Interviewer: The target is the addiction module toxin RelE: MKYDLKIQKNAKKSLAKISEPFQTKIINKIYALANEPYYNTKKLTGREAYRIRIGSYRVIYEINDNELIILVISIGHRKNIYSR

The starting minibinder is: MPPTREQTRRFLRRFRRVLRRQGISPSDARRLEAAGAAKFRGFPAMDPVKVARFIAELLILRLRQ

Folding the sequences together gives this model.
């Protein structure tokens, strides 16, 4: 089953600042979520959101199974991903 | 597996359209097109039109930051 992928503006801005080769690796992982949104992912404690890892980077996203939508909320280095 | 010639043409057509709509200078456009084409080769299984829009937006954001 294939989900529609949406990326929030702030996550897209963060991604734009990430250098290669990590930027390309992260994009590939995010688009792979459209086919297998639960594969090799971790559900965040206390919220309906998930996290995948790419080296030292993390992608936080939500899955809407009713609309078949994946919403990428944030992208960043593990040291910075949980701060506002 | 590299993208087909048709996939590349569809990518470049949409990519250039996004750059023009965003007012990117001709010299920046040539530079972004080269970078975008190289990055596109990393996503051959994706819809070239959607990938072109995404990559162009990403490179424009980086240019303007």
């Amino acid at each position: 089953m294939k989900y529609d992928l949406k990326i929030q503006k702030n996550a897209k801005k963060s991604l734009a600042k990430i250098s290669e080769p990590f930027q390309t690796k992260i994009i590939n992982k995010i688009y792979a979520l459209a086919n297998e949104p639960y594969y090799n992912t971790k559900k965040l404690t206390g919220r309906e959101a998930y996290r995948i890892r790419i080296g030292s980077y993390r992608v936080i996203y939500e899955i809407n199974d009713n609309e078949l939508i994946i919403l990428v909320i944030s992208i960043g280095h593990r040291k910075n991903i949980y701060s506002r | 597996m590299p993208p087909t010639r048709e996939q590349t043409r569809r990518f470049l057509r949409r990519f250039r359209r996004v750059l023009r709509r965003q007012g990117i200078s001709p010299s920046d456009a040539r530079r972004l097109e080269a970078a975008g084409a190289a990055k596109f080769r990393g996503f051959p299984a994706m819809d070239p039109v959607k990938v072109a829009r995404f990559i162009a937006e990403l490179l424009i954001l980086r240019l303007r930051q």

All structures and binding effects here are computed predictions, not laboratory measurements.

The first variant is Q65A. The binder's last residue, Q65, rests against target K17. What happens when it is shortened?

Designer: The ranking is essentially unchanged, so the starting design remains the reference. A65 has no lasting contact with the target, which suggests that the K17 contact contributes little.

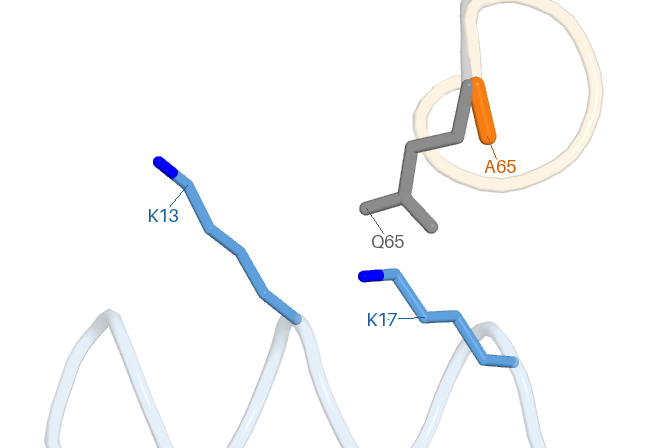
Q65A near target K13 and K17, with the old side chain gray, the new one orange and target residues blue. The close-ups each come from a single predicted structure, whose polar contacts are dashed; a bond that most other predictions lack is treated as absent in the text.

Interviewer: What about R62Y? In the binder's third helix, R62 only grazes target A16, I18 and Q23.

Designer: It ranks lower, and its placement on the target is uncertain. Such light contacts don't explain the drop, though a rigid ring may fit less easily than flexible arginine.

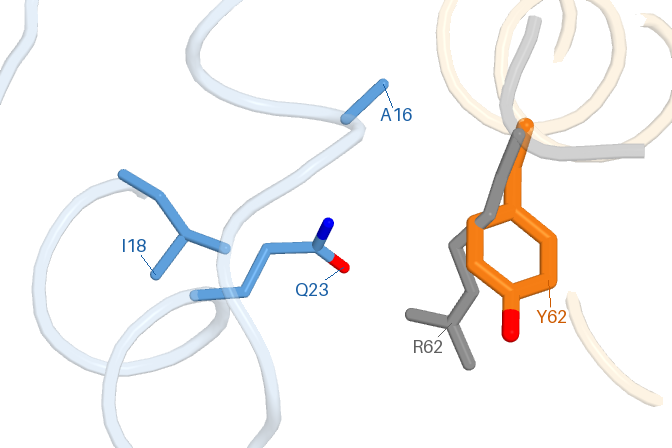
R62Y beside target A16, I18 and Q23.

Interviewer: K39M changes a second-helix lysine that forms a salt bridge with target E20 and a hydrogen bond to target Q23.

Designer: That is predicted to weaken binding, and no reliable pose emerges. Methionine has similar reach but lacks the charged amino group that both interactions probably need.

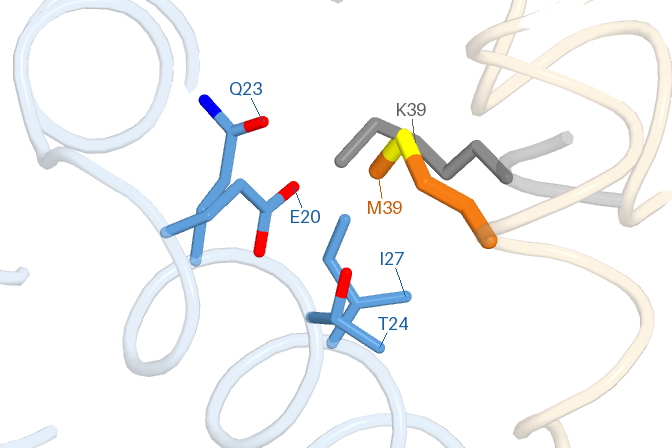
K39M with target E20, Q23, T24 and I27.

Interviewer: How does M46W+R62W fare? Binder loop residue M46 lies against target Y31, while R62 brushes A16, I18 and Q23.

Designer: It scores below the reference, with no clear docking position. Either bulky ring could be responsible, although tyrosine at 62 also ranks lower.

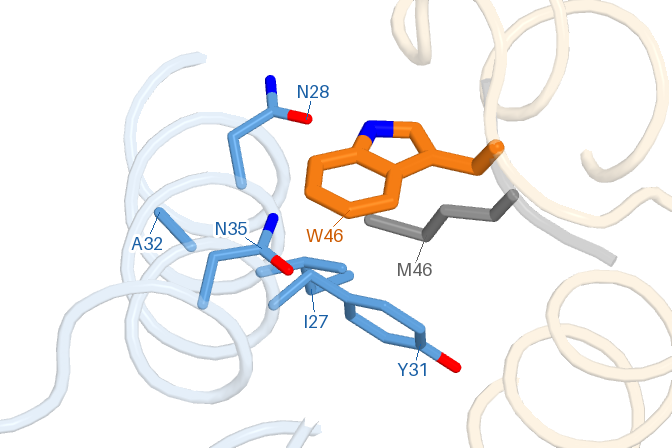
M46W near target I27, N28, Y31, A32 and N35.

Interviewer: M46F+F54A alters that same Y31 contact along with third-helix F54, which sits against target I7, K12, L15, I27 and Y31.

Designer: The pair is predicted to impair binding, and the complex is poorly defined. Alanine may leave a gap over that largely hydrophobic patch, but its effect can't be separated from that of M46F.

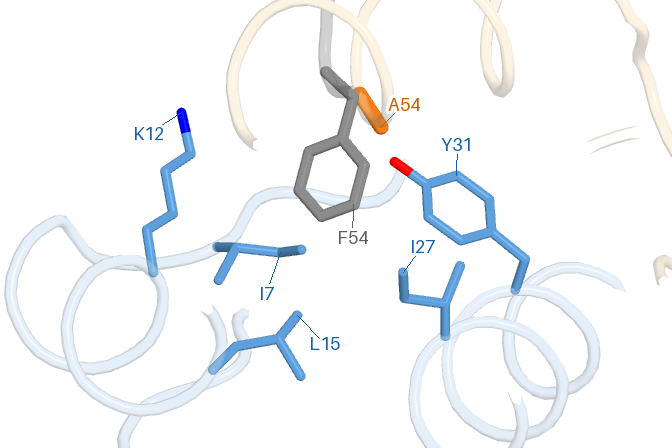
F54A facing target I7, K12, L15, I27 and Y31.

Interviewer: And M46W alone, replacing the methionine on target Y31?

Designer: It ranks level with the reference. W46 still lies against Y31, so the loop seems to accommodate a large ring. That points to R62W as the likelier liability in the earlier pair.

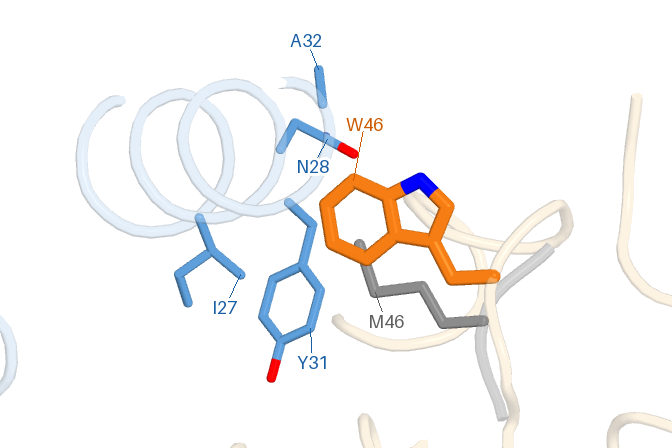
M46W beside target I27, N28, Y31 and A32.

Interviewer: Next is F43Q+R62N. Binder loop residue F43 covers target T24, I27 and N28, and R62 has its light contacts around A16.

Designer: There is little difference in rank. Q43 loses T24, keeps I27 and N28, and hydrogen-bonds to N28. N62 just reaches A16, while binder V51 now meets target Y31. Gains and losses may cancel, and the reference stays.

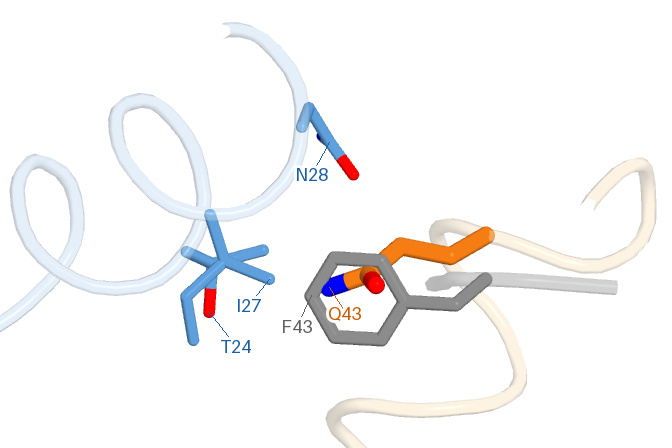
F43Q with target T24, I27 and N28.

Interviewer: F54Y adds a hydroxyl to the ring that contacts target I7, K12, L15, I27 and Y31. What does that do?

Designer: It ranks far lower, with no trustworthy pose. The hydroxyl probably crowds the patch or is buried without a hydrogen-bond partner.

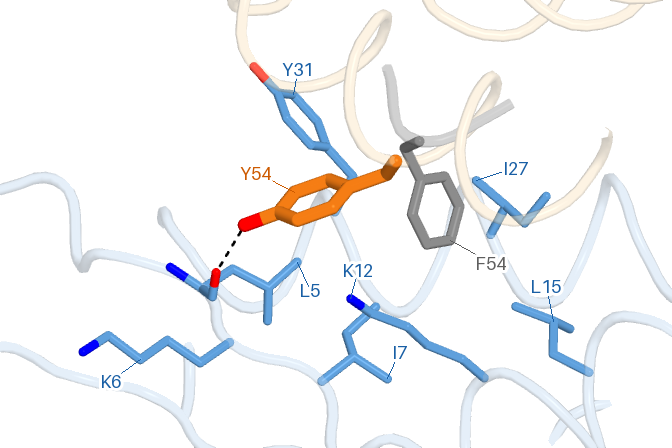
F54Y among target L5, K6, I7, K12, L15, I27 and Y31.

Interviewer: E57W replaces the third-helix glutamate that forms a salt bridge with target K12.

Designer: This variant scores below the reference, and where it binds is unclear. Tryptophan cannot pair with the lysine's charge, which is a plausible cause, as is its bulk.

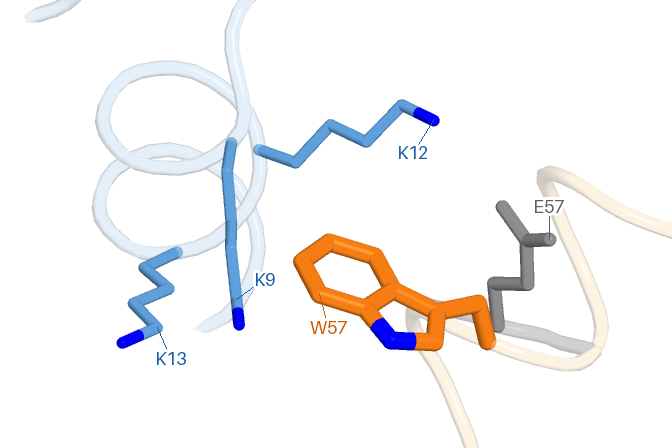
E57W near target K9, K12 and K13.

Interviewer: What about F54A+R62P, changing the ring on the target's hydrophobic patch and the arginine near its A16?

Designer: Together they are predicted to weaken binding greatly, and no dependable pose is found. Alanine removes most of the packing surface and proline tends to disrupt helices, so both may contribute.

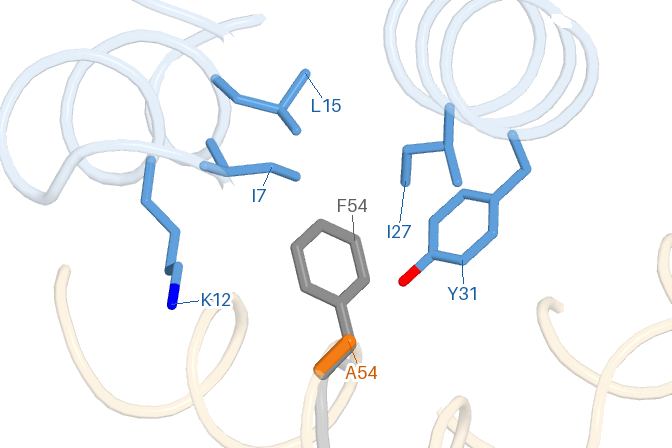
F54A, with the variant laid onto the earlier design's pose, beside target I7, K12, L15, I27 and Y31.

Interviewer: L61A shortens a third-helix leucine that leans on target K12 and K13.

Designer: It ranks lower, and the binder's position is unresolved. Lysine has a long hydrocarbon stem that leucine can cover, and alanine is probably too short for that.

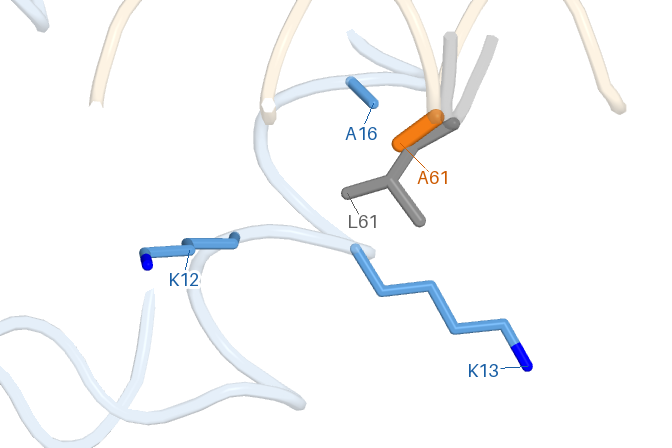
L61A with target K12, K13 and A16.

Interviewer: Then F54L+L61Q, which changes both the ring on the hydrophobic patch and the leucine on those target lysines?

Designer: It scores about even, so the starting design is still the reference. L54 contacts target I7, I27 and Y31 but not K12 or L15, and Q61 only skims K12, K13 and A16. Both mutations could be neutral, or one could offset the other.

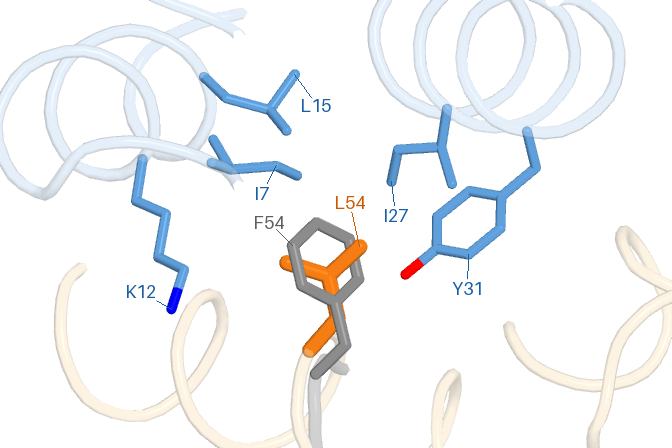
F54L against target I7, K12, L15, I27 and Y31.

Interviewer: V51I enlarges a third-helix valine that has no persistent contact with the target.

Designer: It is predicted to improve binding and becomes the reference. I51 lightly touches target I27 and Y31, and binder M46 now also reaches target N28. The extra carbon may fill space at the patch's edge and help seat the nearby loop.

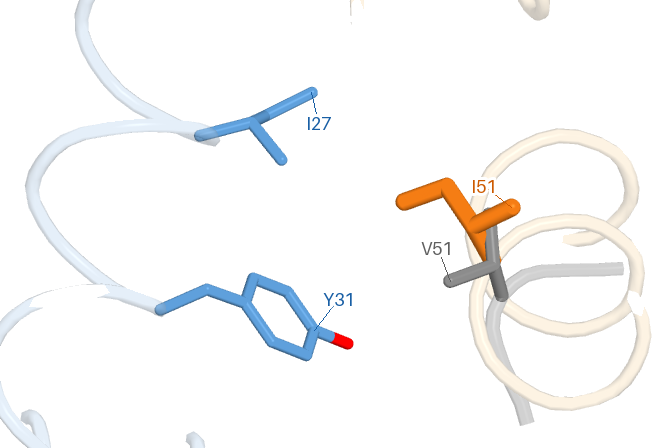
V51I near target I27 and Y31.

Interviewer: From that reference, I51K puts a lysine in place of the isoleucine grazing target I27 and Y31.

Designer: The variant ranks lower. K51 makes no stable target contact, and binder F43, M46 and L61 lose their hold on target T24, N28 and K13, respectively. A charge beside this nonpolar surface seems to unsettle the wider interface, so I51 stays.

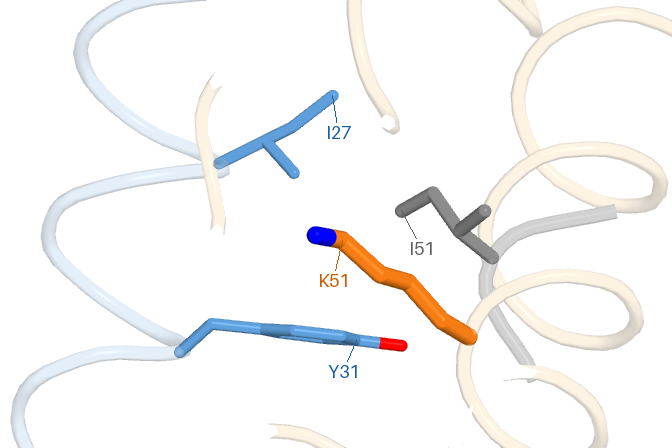
I51K near target I27 and Y31.

Interviewer: How does F54Y behave with I51 present? F54 still contacts target I7, K12, L15, I27 and Y31.

Designer: It scores far below the reference, again without a well-defined pose. The same result in both backgrounds suggests that the site itself is inhospitable to the hydroxyl.

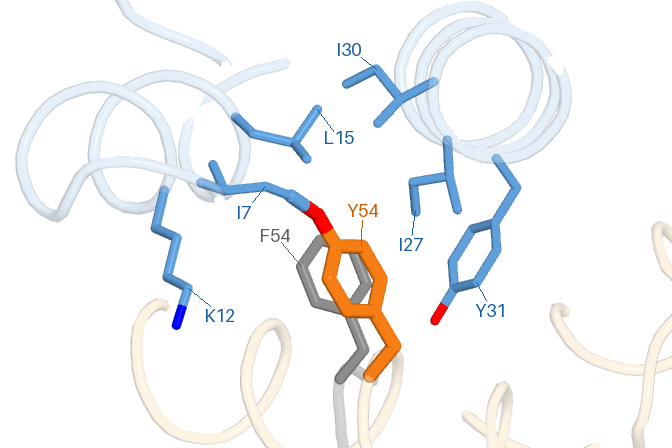
F54Y among target I7, K12, L15, I27, I30 and Y31.

Interviewer: And F54L by itself, replacing that same ring?

Designer: It is predicted to strengthen binding greatly and is the new reference. L54 keeps target I7, I27 and Y31 while giving up K12 and L15, so the contacts alone don't explain the gain. Leucine's branched shape may simply fit better. In the earlier pair, either L61Q masked the benefit or the benefit depends on I51.

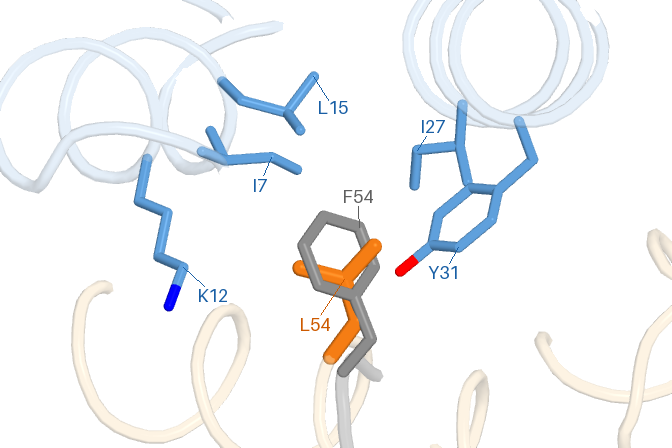
F54L facing target I7, K12, L15, I27 and Y31.

Interviewer: Now M46L+K50Q. In this reference, binder M46 contacts target I27, N28 and Y31, and third-helix K50 just touches Y31.

Designer: The pair ranks higher, and both mutations are carried forward. L46 rests only on Y31, and Q50 still brushes it, so no added contact accounts for the result. A less flexible side chain at 46 or the loss of charge at 50 might help, but neither is isolated.

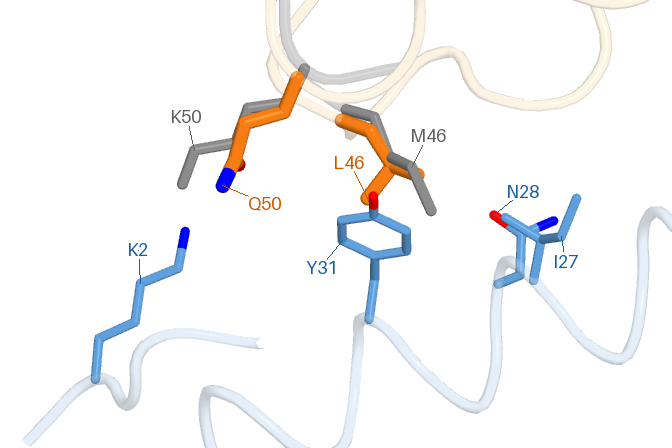
M46L+K50Q with target K2, I27, N28 and Y31.

Interviewer: F43H swaps the binder's ring on target T24, I27 and N28 for a smaller, polar one.

Designer: That is predicted to impair binding, so F43 stays. H43 lies against T24 and I27 and hydrogen-bonds to N28, while binder R62 loses a hydrogen bond it makes in the reference to the backbone of target A16. As with Q43, the bond to N28 brings no net gain, perhaps because it costs nonpolar packing.

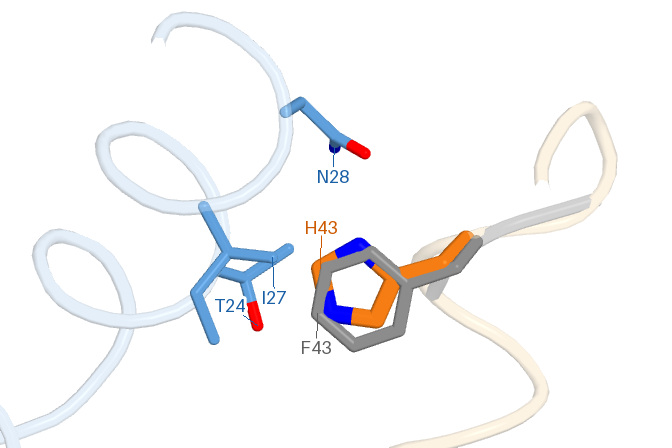
F43H beside target T24, I27 and N28.

Interviewer: Which design comes out best overall?

Designer: The one carrying M46L+K50Q+V51I+F54L, which ranks far higher than the start and has a confidently predicted interface. Its sequence is: MPPTREQTRRFLRRFRRVLRRQGISPSDARRLEAAGAAKFRGFPALDPVQIARLIAELLILRLRQ

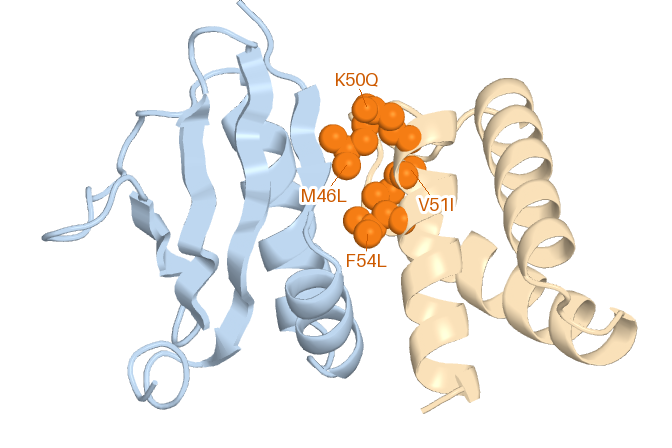
The final complex, with the target pale blue, the binder pale orange and the side chains that differ from the start as orange spheres.

Interviewer: What does this target want from a binder?

Designer: The predictions favor well-fitted nonpolar side chains on the target's I7, I27 and Y31 patch: leucine at binder position 54 and isoleucine at 51. Beside them, F43 covers target T24, I27 and N28, and the binder's G42 backbone hydrogen-bonds to N28. Position 46, on target Y31, is more tolerant, with leucine favored in combination with Q50.

Along the third helix, L58 lies on target K12, L15 and A16, and L61 on K12, K13 and A16. Around these, the predictions favor keeping the charged partners: binder K39 for target E20 and Q23, E57 for target K12, and R62 for the A16 backbone. Binder Q65 appears dispensable.

They disfavor tyrosine at 54 most clearly, along with lysine at 51, histidine at 43, alanine at 61, an aromatic ring at 62, and nonpolar replacements for either salt bridge. Alanine at 54 and proline at 62 also look unfavorable, though they appear only in paired mutations.